# Designing a nanobody against Srp19

The target is signal recognition particle protein Srp19 from a Candidatus Bathyarchaeota archaeon.

Target sequence: MRKKRRLVFWPAYFESNNTRGEGRRVPKAQAIRSVSIGELYRAAEELELNPELKPSSAYTKKPWDRTGSVIVNKAKSKTLTTTEIASRIRSNRSKR

Starting nanobody, numbered sequentially along the chain: QVKLEESGGGLVQAGGSLRLSCAASGRTEYLFIMGWFRQTPGKERELVAAIYLMSDLTHYADSVKGRFTISRDNAKSTVYLQMNSLKPEDTAVYYCAAEDDTGYNFYWGPGTQVTVSS

Modelled complex:
């Protein structure tokens, strides 16, 4: 029986303002400006990846932390999953 | 584009319980997180509890852990704050708040008074 693998995704992976050295993991043409953790989580949920949300920290004056990561079970390669999430985020933005 | 409306505030004796409700209306399908803040005169507004609407992950201020419970209905348009073992220091105006998944749109309700008498 194979061990279940988890993949972690950060908003920085998708951020068009980042270089690859700063954390971007998609080509700039597929990247998104000012990606939020909420957009990342919604995309993963809509792709049926059953995401787990990991917020970073608590706020003192702001309502809540807008940073963190999303954890999914690995079903496909991380590269393919990253591309699908990026495409979904872009699609969701265009529908607004 | 989102309107928040609190209810359930009032006067309660110390040790008692109260349940606040916040109904969201308008373009609620994009909301990501909802929660409650409170403010007493002369102090800054403070986070009390929050719930992430897609995941049901919750967060509580240390001062209310174990006494307050945030929840929502399955329709995602209403959140609740169950407040048990109330203390006089819980007296405040309680505000419902919501933010959409982009992080750019943030909404406040008008607030509801909770008064805990000793």
């Amino acid at each position: 029986m194979r061990k279940k693998r988890r993949l972690v995704f950060w908003p920085a992976y998708f951020e068009s303002n980042n270089t690859r050295g700063e954390g971007r993991r998609v080509p700039k043409a597929q990247a998104i400006r000012s990606v939020s953790i909420g957009e990342l989580y919604r995309a993963a949920e809509e792709l049926e990846l059953n995401p787990e949300l990991k917020p970073s920290s608590a706020y003192t004056k702001k309502p809540w932390d807008r940073t963190g990561s999303v954890i999914v079970n690995k079903a496909k390669s991380k590269t393919l999953t990253t591309t699908e999430i990026a495409s979904r985020i872009r699609s969701n933005r265009s529908k607004r | 584009q989102v309107k928040l409306e609190e209810s359930g505030g009032g006067l309660v004796q110390a040790g008692g319980s109260l349940r606040l409700s916040c109904a969201a209306s308008g373009r609620t399908e994009y909301l990501f997180i909802m929660g409650w803040f409170r403010q007493t005169p002369g102090k800054e507004r403070e986070l009390v509890a929050a719930i992430y609407l897609m995941s049901d992950l919750t967060h509580y201020a240390d001062s209310v852990k174990g006494r307050f419970t945030i929840s929502r209905d399955n329709a995602k348009s209403t959140v609740y704050l169950q407040m048990n073992s109330l203390k006089p220091e819980d007296t405040a105006v309680y505000y419902c708040a919501a933010e959409d998944d982009t992080g750019y749109n943030f909404y406040w309700g008008p607030g509801t008074q909770v008064t805990v008498s000793s």

All structures and effects of substitutions here are computed predictions, not measurements.

## Design 1

The binder's Asp100, in CDR3, grazes target Arg96. Would you class Asp100Trp as raising, lowering or preserving affinity?

It raises predicted affinity and is kept. The tryptophan also only grazes Arg96, but binder Leu31 gains a backbone hydrogen bond to target Arg42, and binder Thr102 settles against target Glu39. The benefit may therefore be indirect.

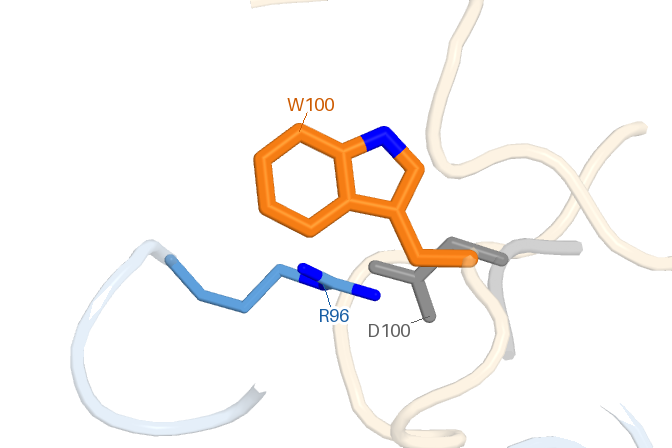
Asp100Trp beside target Arg96, with the old side chain gray, the new one orange and target residues blue. These views use one predicted model apiece and draw its polar contacts as dashes; the description keeps to bonds found in a majority of the models.

## Design 2

Binder Ile33 rests on target Trp64, Ser55 brushes target Tyr41 and Leu53, and Thr102 meets target Glu39. True or false: Ile33His/Ser55Arg/Thr102Ile costs binding?

True: predicted binding falls sharply, and no reliable complex emerges. Polar histidine may suit Trp64 poorly, but we cannot single out one substitution.

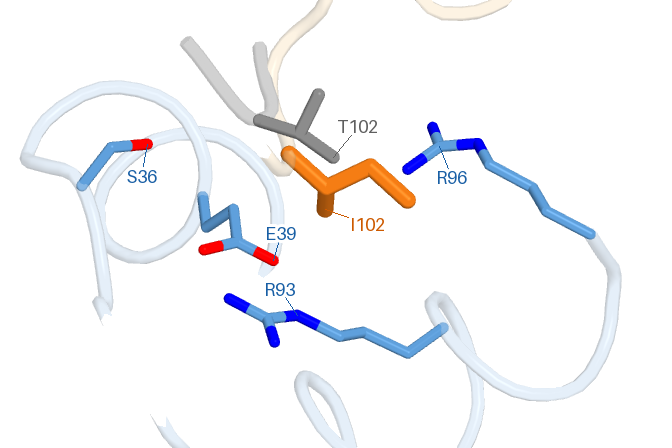
Thr102Ile with target Ser36, Glu39, Arg93 and Arg96.

## Design 3

Thr102Ser removes a methyl group from the binder residue lying against target Glu39. Is binding enhanced?

No, it is predicted to diminish. Serine only skims target Ser36, Glu39 and Arg66, suggesting that the methyl group supplies useful packing.

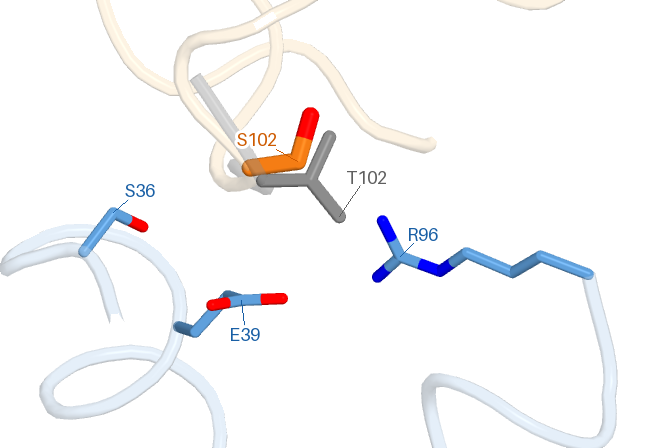
Thr102Ser with target Ser36, Glu39 and Arg96.

## Design 4

Binder Gly35 grazes target Trp64, while Glu99 lies against that ring and pairs with target Arg66. Binder Asp101 forms salt bridges with target Arg42 and Arg96. Would Gly35Glu/Glu99Pro/Asp101Gly hold the target more firmly?

No, far less firmly in the prediction, which finds no dependable binding arrangement. Lost salt bridges, an altered CDR3 backbone and crowding near Trp64 could all contribute.

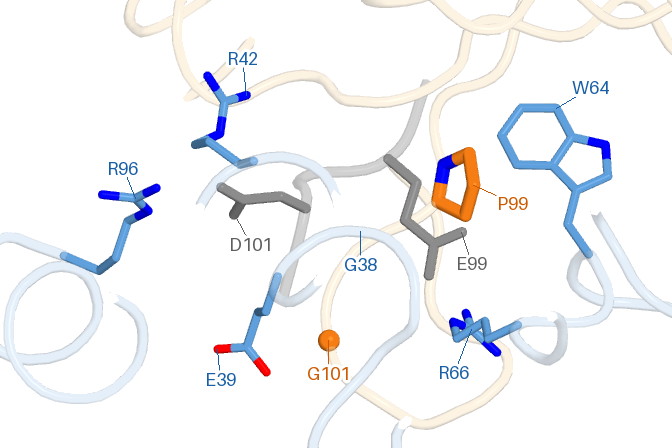
Asp101Gly and Glu99Pro laid onto the earlier pose, with target Arg42, Trp64, Arg66 and Arg96.

## Design 5

In CDR1, binder Ile33 leans on target Trp64. Does Ile33Pro outperform the best design so far?

No, it is predicted to bind far worse and cannot be placed with confidence. Proline restricts the backbone and lacks an amide hydrogen, so it may distort this support for Trp64.

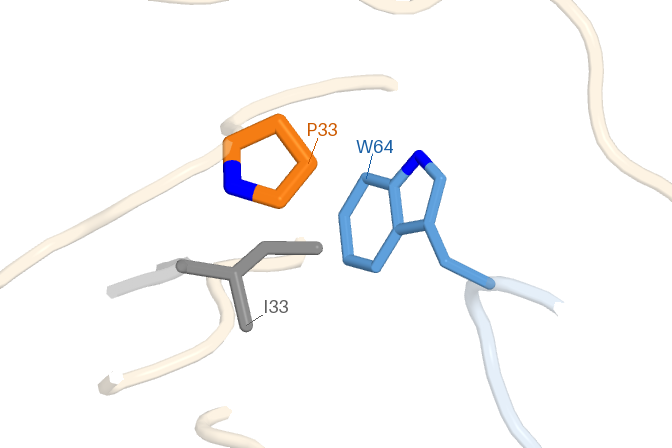
Ile33Pro beside target Trp64.

## Design 6

Binder Ser55, in CDR2, lightly touches target Tyr41 and Leu53. Is Ser55Pro a gain, a loss or neutral for affinity?

It is a predicted gain and carries forward. Proline packs against both residues, although binder Phe32 loses contact with target Ile37 and Leu53. A nonpolar ring probably suits this hydrophobic patch better than a hydroxyl does.

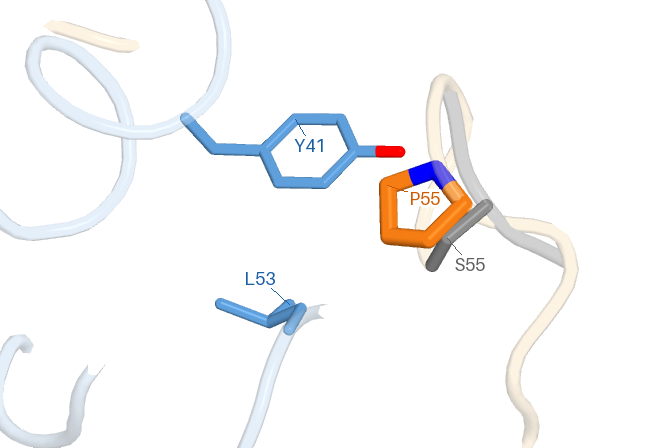
Ser55Pro with target Tyr41 and Leu53.

## Design 7

Binder Phe32 covers target Gly38 and Tyr41, Ala97 just reaches target Trp64, and the Gly103 backbone hydrogen-bonds to target Arg66. Is it true that Phe32Met/Ala97Gly/Gly103Tyr sacrifices binding?

Yes, the computed loss is large, leaving no trustworthy structure to inspect. Removing an aromatic ring or replacing a flexible loop glycine could be responsible, but the effects cannot be separated.

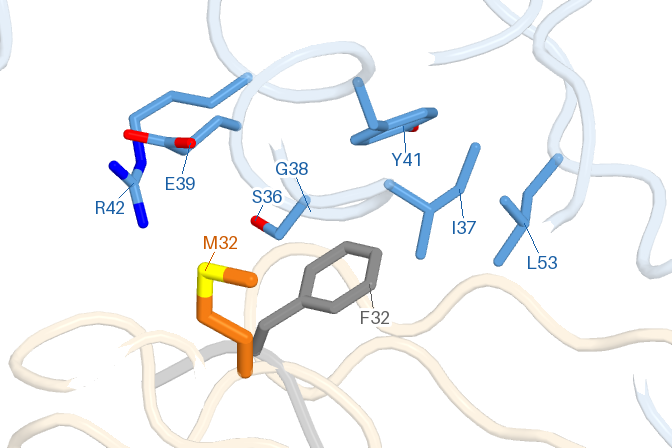
Phe32Met with target Ile37, Gly38, Tyr41 and Leu53.

## Design 8

Binder Tyr30, in CDR1, lies against target Arg96 and hydrogen-bonds to the target's Lys95 backbone, while its own backbone bonds to target Arg42. Does Tyr30Trp enhance binding?

Yes, modelled binding improves, and the substitution stays. Tryptophan gives up the Lys95 hydrogen bond, keeps the one to Arg42, and spreads across target Arg42, Asn92, Lys95 and Arg96. Its broad ring likely suits the long arginine and lysine side chains. Binder Asp101 and Thr102 also gain packing with target Glu39 and Arg96, respectively.

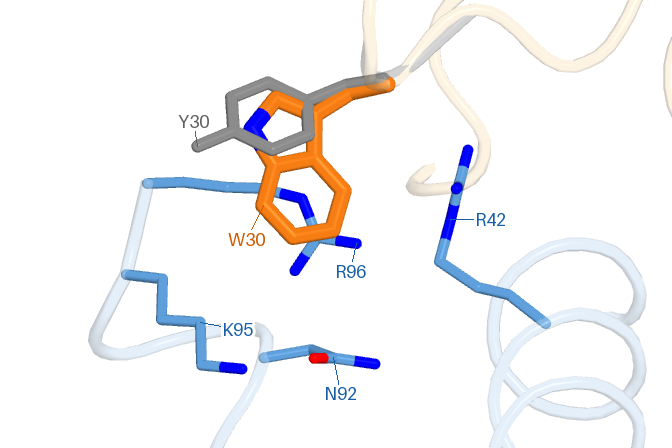
Tyr30Trp with target Arg42, Asn92, Lys95 and Arg96.

## Design 9

Besides pairing with target Arg42 and Arg96, binder Asp101 hydrogen-bonds through its backbone to target Ser36 and Glu39. Would Asp101Pro give a firmer hold?

No, the expected hold is far weaker, with no convincing complex. Proline has neither the negative charge nor a backbone hydrogen to donate, so it probably disrupts both kinds of interaction.

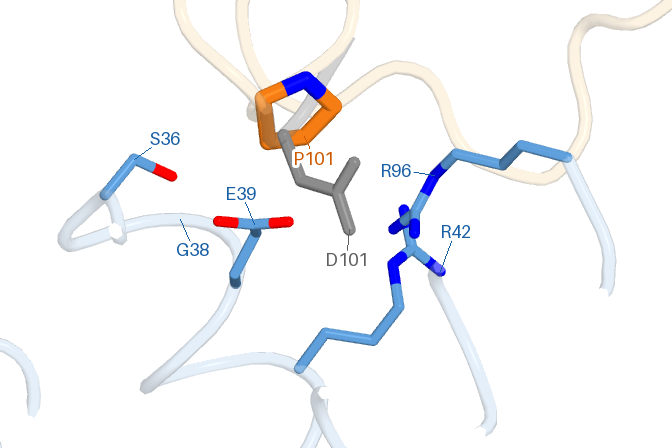
Asp101Pro laid onto the earlier pose, with target Ser36, Glu39, Arg42 and Arg96.

## Design 10

Binder Asp56 has no consistent target contact, Tyr104 skims target Arg93, and Phe106 sits against target Trp64. Does Asp56Gly/Tyr104Arg/Phe106Leu beat the best design so far?

Yes, it is predicted to bind better, and all three substitutions are kept. Binder Arg104 hydrogen-bonds to the target's Ser34 backbone, despite the nearby positive charge of Arg93. Leu106 preserves the Trp64 packing, and Gly56 still makes no lasting contact. Target Leu53 now meets binder Phe32 instead of Leu57. The new hydrogen bond may help, but its contribution is not isolated.

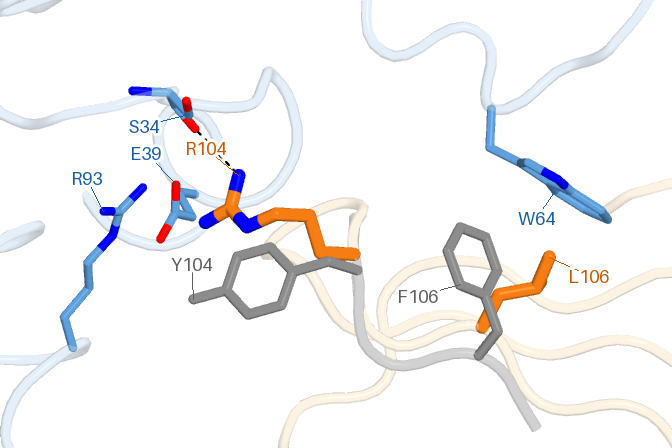
Tyr104Arg and Phe106Leu with target Ser34, Glu39, Trp64 and Arg93.

## Design 11

Binder Gly35 has no side chain and scarcely reaches target Trp64. Where does Gly35Leu belong: affinity-enhancing, affinity-reducing or neutral?

The prediction makes it affinity-reducing. Leucine does pack against Trp64, as does binder Leu47, but binder Ala97 and Glu99 lose that contact, and Glu99 loses its salt bridge to target Arg66. The added bulk seems to displace useful interactions.

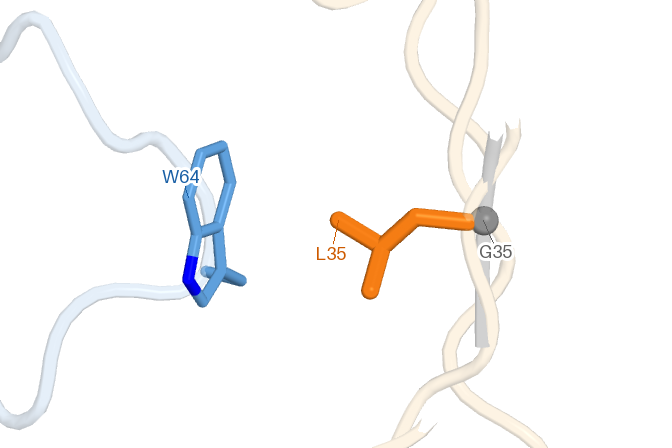
Gly35Leu beside target Trp64.

## Design 12

Binder Trp30 lies among the target's positively charged Arg42, Lys95 and Arg96. True or false: Trp30Asp weakens binding?

True, and the predicted loss is large. Aspartate forms a salt bridge with Arg96, but the broad packing and the backbone bond to Arg42 disappear. Binder Trp100 and Thr102 also lose their packing with Arg96, which now has the like charge of binder Arg27 nearby. A charge pair apparently cannot replace the ring's surface.

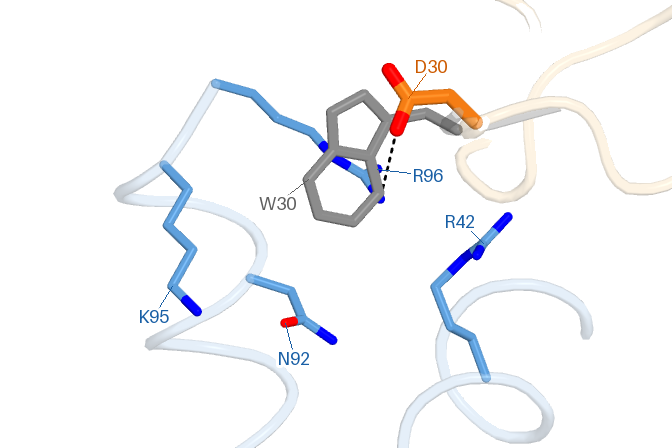
Trp30Asp with target Arg42, Asn92, Lys95 and Arg96.

## Design 13

Gly35Met puts a flexible side chain where the binder's glycine brushes target Trp64. Is binding enhanced?

No, computed binding is diminished. Methionine contacts Trp64 while binder Ala97 loses its packing there, again suggesting competition for limited space.

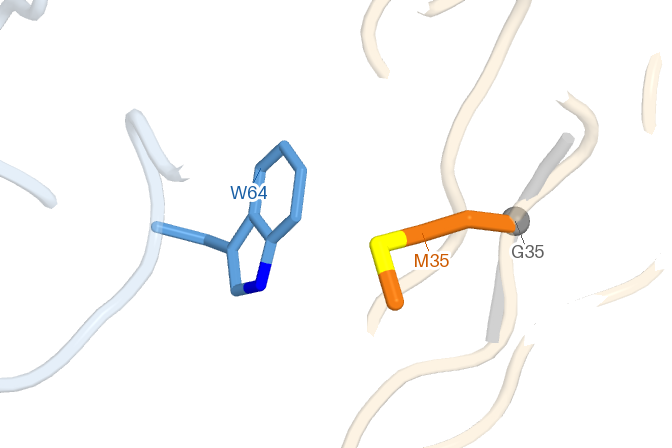
Gly35Met beside target Trp64.

## Design 14

Gly35Trp replaces the same glancing contact to target Trp64 with an aromatic ring. Would this binder hold on more firmly?

No, it is predicted to hold far less firmly, and its placement is uncertain. Crowding would fit the pattern, since this side chain is larger than leucine or methionine and fares worse.

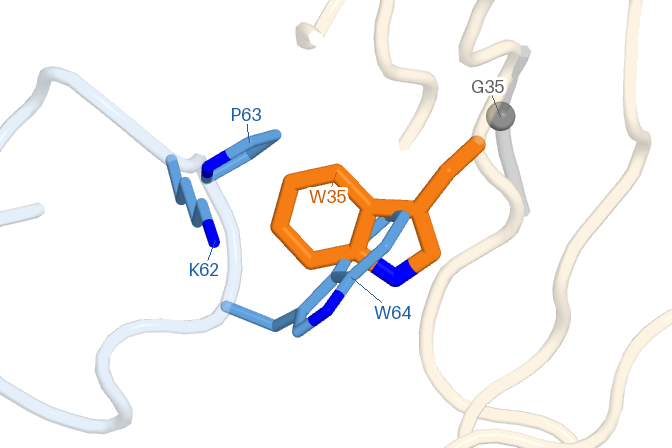
Gly35Trp laid onto the earlier pose, with target Lys62, Pro63 and Trp64.

## Design 15

Binder Ile33 supports target Trp64, Met34 grazes it, and the Gly103 backbone bonds to target Arg66. Does Ile33Tyr/Met34Val/Gly103Gln outperform the best design so far?

No, its predicted binding is far poorer. The binder shifts, and none of the new residues keeps a stable target contact. Binder Trp30 and Leu31 lose their backbone bonds to target Arg42, while Phe32 trades target Tyr41 for Ile37. Perhaps the bulkier residues no longer fit, though no single cause is established.

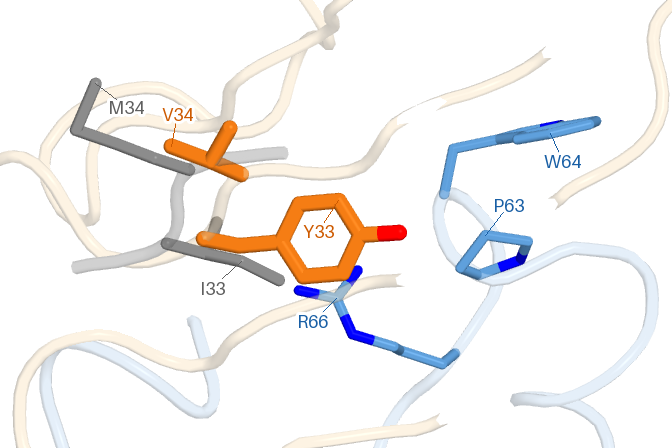
Ile33Tyr and Met34Val with target Pro63, Trp64 and Arg66.

## Design 16

Binder Tyr52, in CDR2, rests on the target's Leu53 and Pro55. Does Tyr52Trp raise affinity, lower it or leave it alone?

Predicted affinity is about the same, so tyrosine stays. Tryptophan keeps both contacts and reaches target Pro63, but binder Glu99 loses its salt bridge to target Arg66. The gain and loss may cancel.

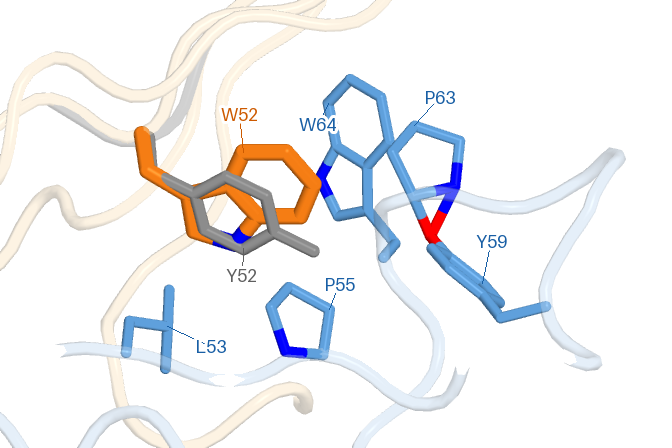
Tyr52Trp with target Leu53, Pro55 and Pro63.

## Design 17

The backbone of binder Glu29 bonds to target Arg42, Trp30 covers the neighbouring basic patch, and Asp101 pairs with target Arg42 and Arg96. True or false: Glu29Gln/Trp30Tyr/Asp101Lys gives up binding?

True: modelled binding drops steeply, with no credible complex. Lysine probably repels the arginines, and tyrosine reverses an earlier gain, but their shares of the loss are unknown.

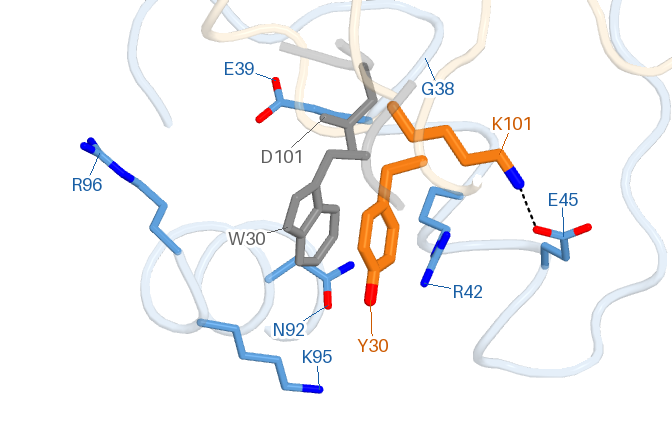
Asp101Lys and Trp30Tyr with target Glu39, Arg42, Lys95 and Arg96.

## What does this target want?

Design 10 is the best overall, with a confidently modelled interface and far better predicted binding than the start. It carries Tyr30Trp/Ser55Pro/Asp56Gly/Asp100Trp/Tyr104Arg/Phe106Leu.

Final sequence: QVKLEESGGGLVQAGGSLRLSCAASGRTEWLFIMGWFRQTPGKERELVAAIYLMPGLTHYADSVKGRFTISRDNAKSTVYLQMNSLKPEDTAVYYCAAEWDTGRNLYWGPGTQVTVSS

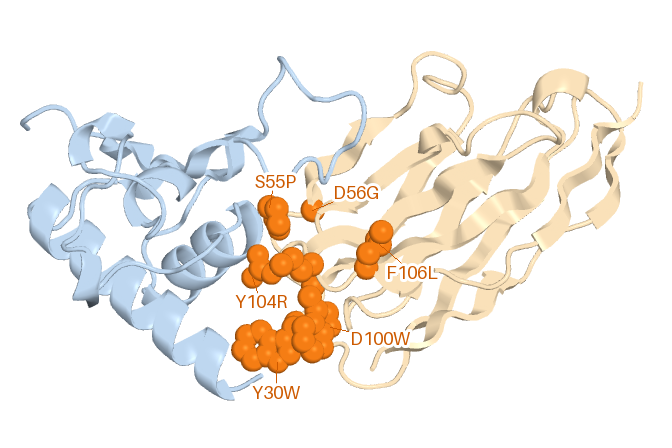
The final complex, with the target pale blue, the binder pale orange and side chains that differ from the start as orange spheres.

Around target Arg42 and Arg96, the predictions favor a broad aromatic ring at binder position 30 and aspartate at 101, flanked by Trp100 and Thr102. Against target Tyr41 and Leu53, they favor nonpolar surface from binder Phe32 and Pro55, with either tyrosine or tryptophan at 52. Target Trp64 appears best enclosed by binder Ile33, Phe37, Ala50, Ala97, Glu99 and Leu106, with Gly35 leaving room. Beside that pocket, binder Glu99 and the Gly103 backbone engage target Arg66.

The predictions argue against bulk at binder position 35, proline at 33 or 101, trimming 102 to serine, and trading the ring at 30 for a small acidic side chain.